Researcher: The target is a glutaredoxin-like protein: MRQPNVTVYGSAACPDTQRARDFLDAQSVAYEYKDVDESPELNPYLADLNHGTRVIPTIRLNNMILINPSEQELSRELKSVTSLIDNQGGS

The starting nanobody, numbered sequentially rather than by an antibody scheme, is: QVKLQESGGGLVQPGESLTLSCAVSVRSFSLYSLGWYRQAPGKQREMVASISSRGYTYYLDSVKGRFTVSRDNTKNTVKLQMNSLKPEDTAIYYCNAERWRGNLVDEYWGQGTQVTVSS

Modelled complex:
């Protein structure tokens, strides 16, 4: 089974970050977690990803950037990426 | 109400050193991430160095080994030691303090201090 490349940028003090992580854990999706309180250089990077506005959680799903996605949005995009990966071999 | 005040800028020759200092008037200073940014005329502001609330540091590649950031949680100050200064280091240097609250960041900026390295 192929896994998408997932990175979660967030903070332990952010409830929406925890909700996103809990959802990914419940879906058995592996991800890297990058804590913005430990890595201040990420803050300019996060602004670049969202037109100057810094928001967490921000989730990179392969090459796609999701800004504080709902669980429904995250579920939809995970299914889309998994389906795309499964179809690369010739449909 | 929150004030960040930089000091220590000036005009120097290439190869000389400067120490920038920033006094930060906030409650719970130890919870903030602190940084130094710079902006040269016509350029975007860039992070030069930062130190997180847990003491982790970051440096822009072009200043690594020459600049050192430090914080003093008892005096509520952040400092930038700048050694081996070069003309390309000429900029206004800004002190910054940041803290994530929920989904968004609270950020505060100083007014800036000019550093000029003659060419």
């Amino acid at each position: 089974m192929r896994q998408p490349n997932v990175t979660v940028y967030g903070s332990a003090a952010c409830p929406d970050t925890q909700r996103a992580r809990d959802f990914l854990d419940a879906q058995s999706v592996a991800y890297e977690y990058k804590d913005v309180d430990e890595s201040p250089e990420l803050n300019p990077y996060l602004a670049d990803l969202n037109h100057g506005t810094r928001v967490i959680p921000t989730i990179r799903l392969n090459n796609m950037i999701l800004i504080n996605p709902s669980e429904q949005e995250l579920s939809r995009e995970l299914k889309s990426v998994t389906s795309l990966i499964d179809n690369q071999g010739g449909s | 109400q929150v004030k960040l005040q930089e000091s220590g800028g000036g005009l120097v020759q290439p190869g000389e050193s400067l120490t920038l200092s920033c006094a930060v008037s906030v409650r719970s200073f130890s919870l903030y991430s602190l940084g130094w940014y710079r902006q040269a005329p016509g350029k975007q502001r860039e992070m030069v160095a930062s130190i997180s609330s847990r003491g982790y540091t970051y440096y822009l590649d072009s200043v690594k080994g020459r600049f050192t950031v430090s914080r003093d949680n008892t005096k509520n100050t952040v400092k930038l030691q700048m050694n081996s200064l070069k003309p390309e280091d000429t900029a206004i240097y800004y002190c910054n303090a940041e803290r994530w609250r929920g989904n968004l960041v609270d950020e505060y900026w100083g007014q800036g201090t000019q550093v000029t390295v003659s060419s």

Modeller: Every structure and outcome here is computed, with nothing measured in a lab.

Researcher: How does the Y58N candidate compare with the starting design in affinity?

Modeller: It is predicted to fall far short. Tyr58, in the binder's CDR2, rests against the target's Glu41. With asparagine there, the model cannot place the nanobody with confidence. The broad aromatic ring probably supplies a contact surface that a short amide cannot replace.

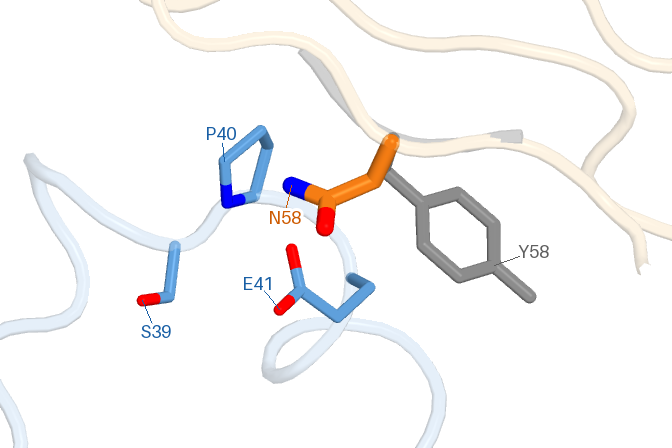
Y58N laid onto the earlier design's pose near target Ser39, Pro40 and Glu41, with the old side chain gray, the new one orange and the target's residues blue. Here and below, any dashes link polar atoms that lie close in one sampled model; a bond that most other predictions lack is treated as absent in the text.

Researcher: What's the binding verdict on N103R?

Modeller: Very unfavorable: much weaker predicted binding. Asn103 in CDR3 lies against the target's Asp16 and hydrogen-bonds to it. It also bonds to the backbone of target Ile56 through both its side chain and its own backbone. Arginine might seem a natural partner for an aspartate, but it yields no reliable pose, perhaps because it is too long to reproduce this close network.

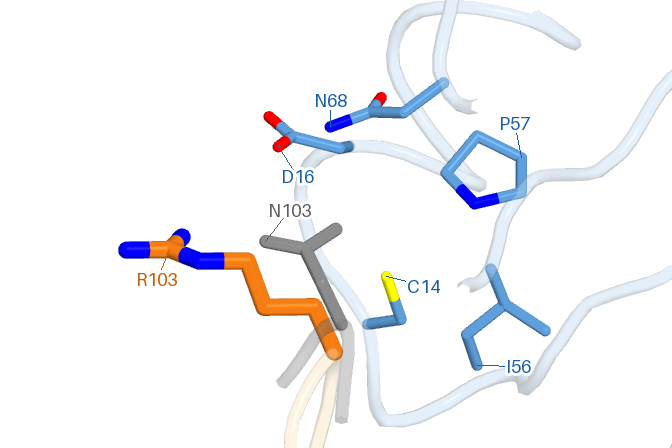
N103R laid onto the earlier design's pose, with target Asp16, Ile56 and Pro57.

Researcher: If the running best acquires Y56R, which way would binding move?

Modeller: Upward, the model predicts. Tyr56 in CDR2 simply leans on the target's Glu38. Arginine hydrogen-bonds to the backbone of Glu38 and forms a salt bridge with target Glu41. A long, positive side chain appears well suited to this acidic stretch. Y56R joins the running best.

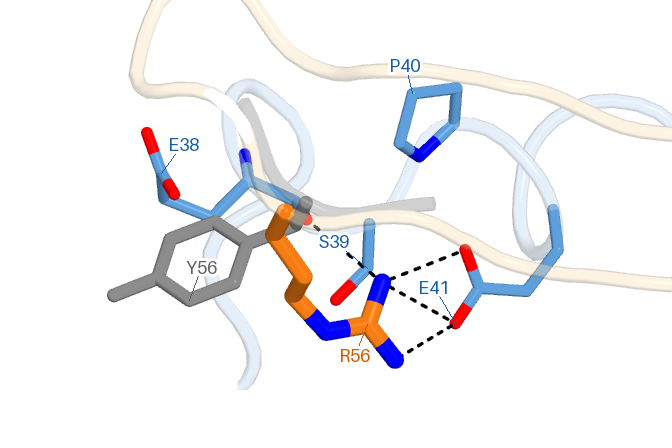
Y56R beside target Glu38, Ser39, Pro40 and Glu41.

Researcher: Is the effect of R54W on affinity positive, negative or null?

Modeller: Strongly negative in the prediction. The binder's Arg54, also in CDR2, lies along the target's Glu38 and forms a salt bridge with it. Tryptophan leaves no trustworthy pose. It offers plenty of surface but no charge, so the lost pairing is a likely cause, though its rigid bulk may also matter.

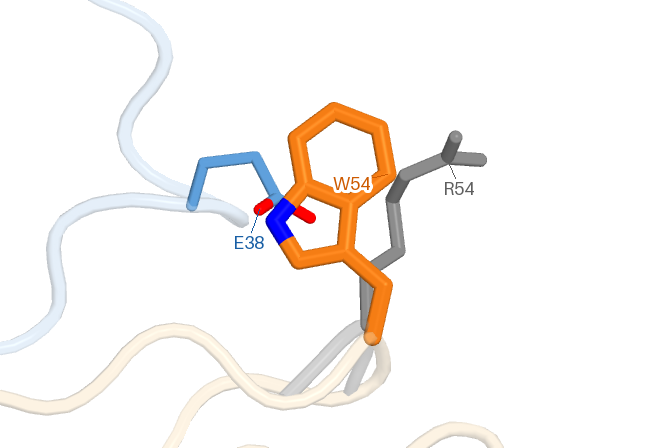
R54W laid onto the earlier design's pose, with target Glu38.

Researcher: How does E98D measure up against the running best?

Modeller: It is predicted to outperform it. Glu98 in CDR3 hydrogen-bonds to the target's Asn43 and forms a salt bridge with the target's own Arg54. Aspartate keeps both interactions, so the contacts do not explain the gain. Possibly the shorter chain holds the same charge in place with less flexibility to lose. E98D is carried forward alongside Y56R.

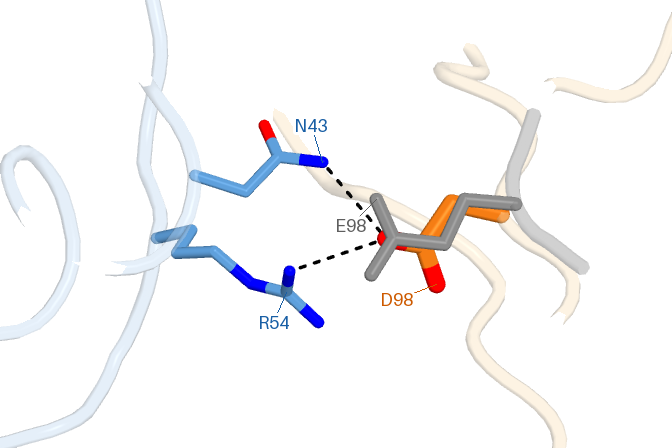
E98D with target Asn43 and Arg54.

Researcher: What's the verdict on N103Y?

Modeller: Very unfavorable, with far weaker binding expected. Tyrosine retains the backbone-to-backbone bond with target Ile56, but loses the side-chain bond to that residue and all contact with Asp16. Elsewhere, the binder's Trp100 slips off target Leu46, while its Glu107 gains packing against target Arg54. The large ring seems unable to stand in for the compact amide.

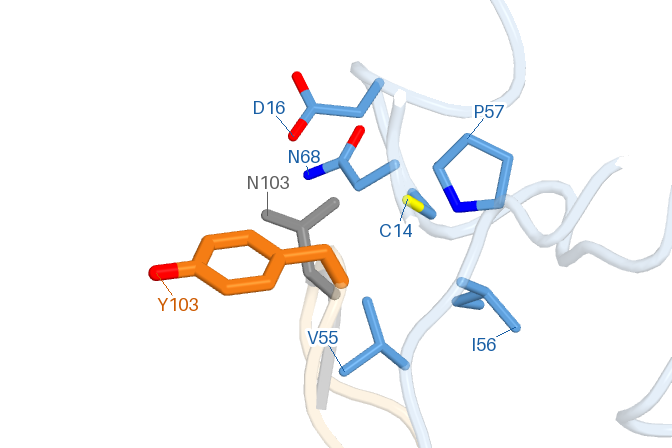
N103Y among target Cys14, Asp16, Val55 and Ile56.

Researcher: Suppose the running best takes on S52N. Where does binding go?

Modeller: Down, according to the model. Ser52 in CDR2 nestles against the target's Glu38 and Pro40. Asparagine trades those contacts for a hydrogen bond to the backbone of target Asp37. Other packing disappears too: binder Ser33 leaves Pro40, binder Met47 leaves Glu41, and binder Arg54 no longer lies along Glu38. The larger residue may push the surfaces apart, costing more than the new bond repays.

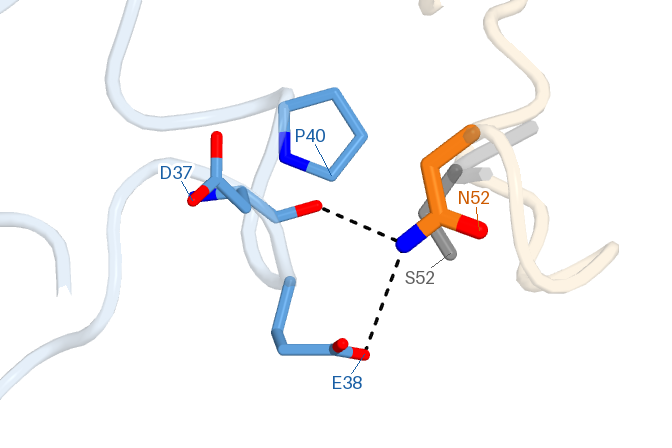
S52N with target Asp37, Glu38 and Pro40.

Researcher: Is V105A positive, negative or neutral for affinity?

Modeller: Positive, as computed. Val105 in CDR3 presses against the target's Arg54, whereas alanine only grazes it. The binder's Ser52 also loses its contact with target Pro40. Fewer contacts do not account for a better result. One possibility is that trimming the valine gives the target's arginine more room beside its acidic partners on the binder, Asp98 and Glu107. The running best now carries Y56R/E98D/V105A.

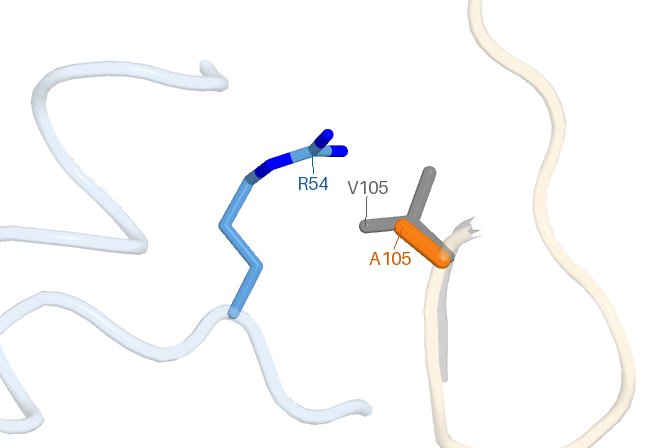
V105A next to target Arg54.

Researcher: How does the R56E candidate compare with the running best?

Modeller: Its predicted affinity falls short. The binder's Arg56 packs along target Glu38, bonds to its backbone and pairs with Glu41. Glutamate gives all that up and puts a negative charge close to Glu38. Binder Ser52 regains its contact with Pro40, but repulsion and the missing salt bridge probably outweigh that.

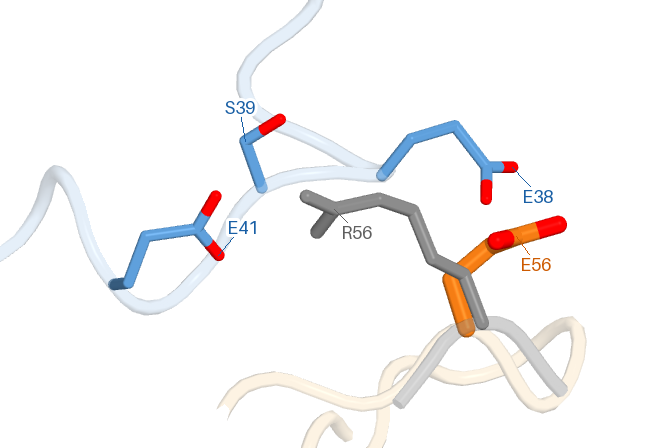
R56E near target Glu38, Ser39 and Glu41.

Researcher: And the binding verdict on S52W?

Modeller: Very unfavorable: much weaker in the model. The binder's Ser52 sits against target Glu38, and with tryptophan in its place no dependable complex emerges. Together with the asparagine result, this suggests a tight space, where a modest increase in size hurts and a large one disrupts the fit.

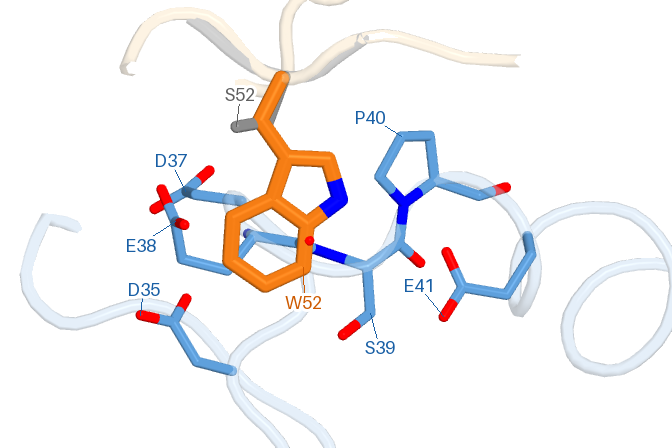
S52W laid onto the earlier design's pose, with target Asp37, Glu38, Pro40 and Glu41.

Researcher: Which way would binding move with W100I?

Modeller: Sharply downward, in the prediction. Trp100 in CDR3 spreads across the target's Val36, Leu46, Arg54, Val55 and Ile56, a largely hydrophobic patch. With isoleucine, the model finds no convincing placement. Being hydrophobic is apparently not enough, and the wide, flat indole is probably needed to span these residues.

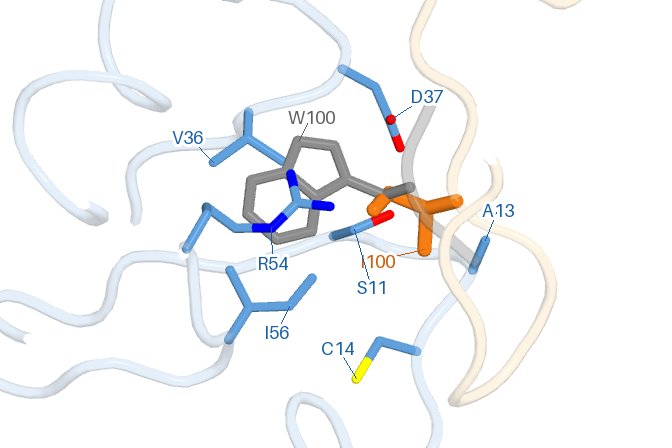
W100I with target Cys14, Val36, Arg54 and Ile56.

Researcher: Does S33T help affinity, hurt it or leave it alone?

Modeller: It is predicted to hurt. Ser33 in CDR1 touches the target's Pro40. Threonine keeps that contact, but the binder's Ser52 loses its packing against target Glu38. The extra methyl group may be enough to disturb how the neighbouring CDR2 sits.

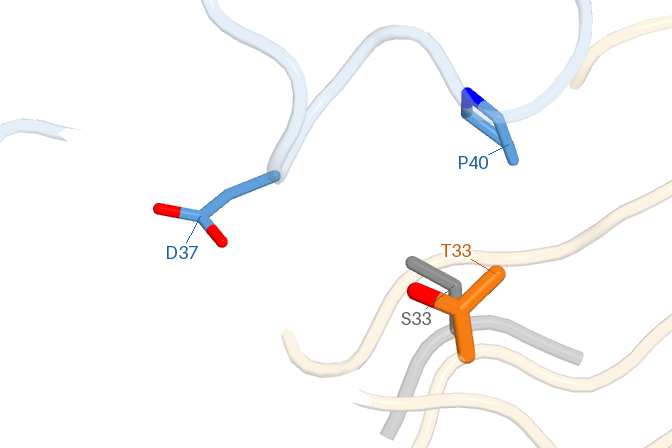
S33T beside target Asp37 and Pro40.

Researcher: How does N103Y compare now that the running best includes V105A?

Modeller: It is again predicted to fall far short. As before, tyrosine keeps only the backbone bond with target Ile56, losing Asp16 and the side-chain bond to Ile56. This time binder Trp100 keeps its contacts, which points to the local losses as the main cause.

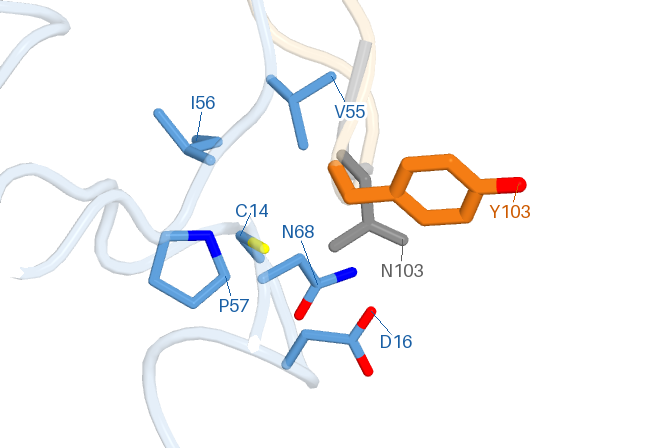
N103Y with target Asp16, Val55, Ile56 and Pro57.

Researcher: What's the verdict on N103R in this background?

Modeller: Very unfavorable, with much weaker computed binding. Here the model does give a pose, and arginine keeps just the backbone-to-backbone bond with target Ile56. It forms no salt bridge with Asp16 and loses asparagine's other contacts. An opposite charge nearby seems of little use without the geometry to engage it.

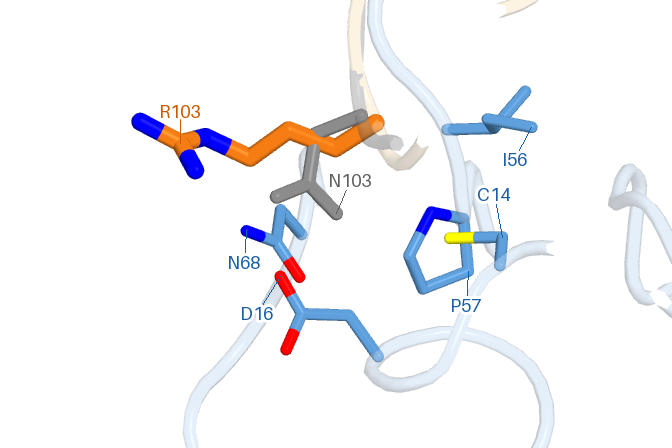
N103R among target Cys14, Asp16, Ile56 and Asn68.

Researcher: If the running best acquires S33I, what happens to binding?

Modeller: It is expected to drop. Isoleucine preserves serine's contact with target Pro40 and adds one with Asp37, so lost packing is not the explanation. Threonine and isoleucine both branch close to the backbone, and both fare worse than serine, which suggests that this spot accommodates such bulk poorly.

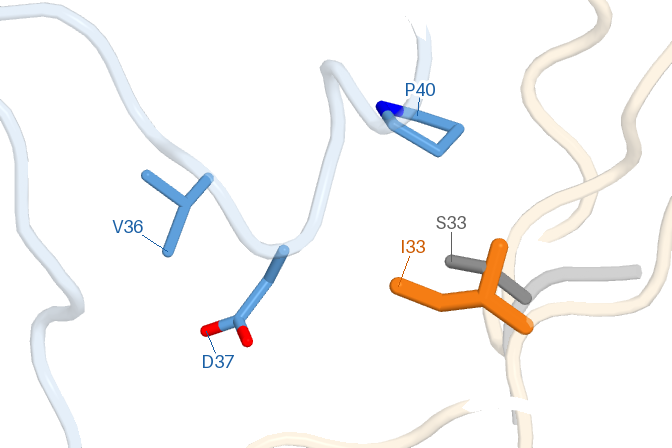
S33I with target Val36, Asp37 and Pro40.

Researcher: Is the effect of R56Y positive, negative or null?

Modeller: Negative, by the prediction. Restoring the original tyrosine keeps the packing against target Glu38, but removes the bond to its backbone and the salt bridge with Glu41. Binder Ser52 touches Pro40 again, without making up the difference. Arginine beats both a neutral ring and an acid here, which supports a role for its positive charge and hydrogen bonding.

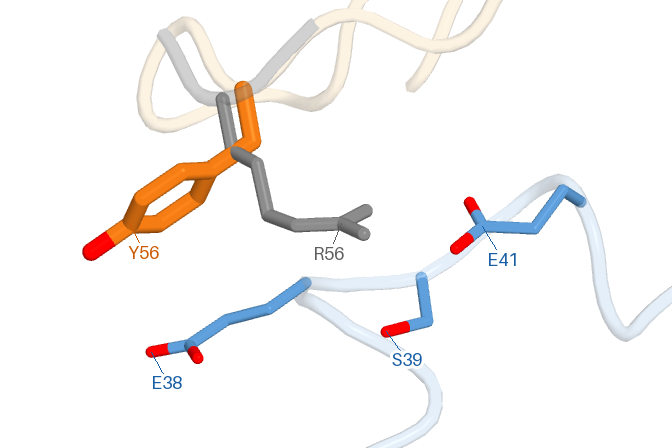
R56Y near target Glu38, Ser39 and Glu41.

Researcher: How does N103G compare with the running best?

Modeller: It falls far below it in predicted affinity. Glycine keeps the backbone bond with target Ile56, but has no side chain to make asparagine's other contacts. Binder Ala105 settles closer against target Arg54, which does not rescue the candidate. Since removing the side chain is very costly too, bulk alone cannot explain the results at this position. The amide's hydrogen bonds are the likely common factor.

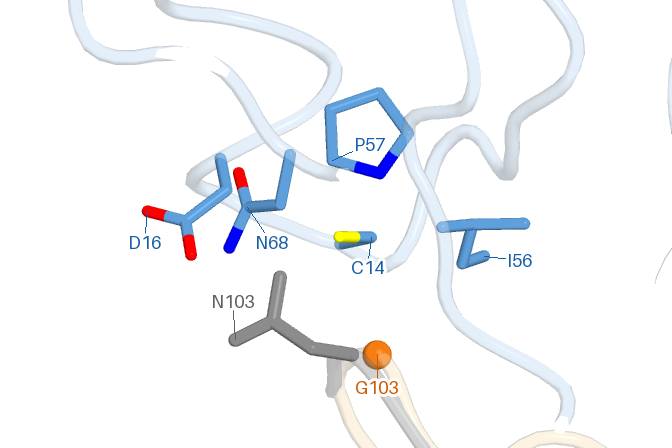
N103G with target Asp16, Ile56 and Pro57.

Researcher: Which design is best overall?

Modeller: The one carrying Y56R/E98D/V105A. It has a confidently modelled interface and is predicted to bind far better than the starting nanobody.

Its sequence is: QVKLQESGGGLVQPGESLTLSCAVSVRSFSLYSLGWYRQAPGKQREMVASISSRGRTYYLDSVKGRFTVSRDNTKNTVKLQMNSLKPEDTAIYYCNADRWRGNLADEYWGQGTQVTVSS

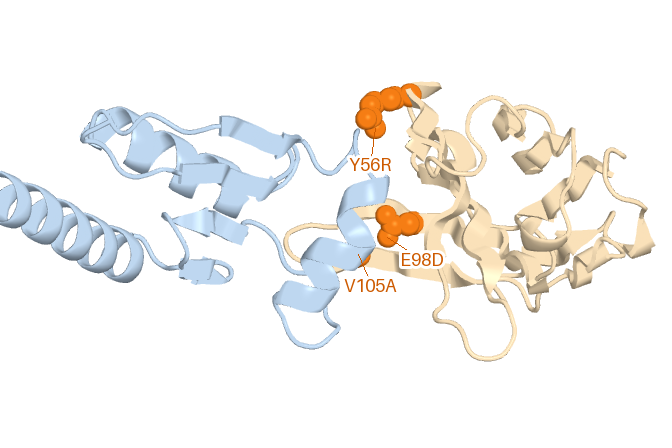
The whole final complex, with the target pale blue, the binder pale orange and the side chains that differ from the start as orange spheres.

Researcher: What does this target want from a binder?

Modeller: The predictions favor a CDR3 anchored by tryptophan at 100, covering the target's hydrophobic patch, and asparagine at 103, bonding to target Asp16 and the Ile56 backbone. Around the target's Arg54, they favor acidic partners and little bulk: aspartate over glutamate at binder position 98, and alanine over valine at 105. The binder's Glu107 also pairs with that arginine, though no candidate tests it.

The target's acidic stretch calls for positive charge in CDR2. In the final model, binder Arg54 pairs with target Asp35 and Glu38, while binder Arg56 engages Glu38 and Glu41, and Tyr58 lays its ring against Glu41. Where the binder approaches target Pro40 and Glu38 closely, the small serines at 33 and 52 fare better than the larger residues tried. Binder Met47 and Ser50 also touch Pro40, but remain untested.

The predictions argue against shrinking the aromatics at 58 and 100, replacing Asn103, removing either CDR2 arginine, placing an acid beside target Glu38, or enlarging positions 33 and 52, even when the larger side chain adds a contact.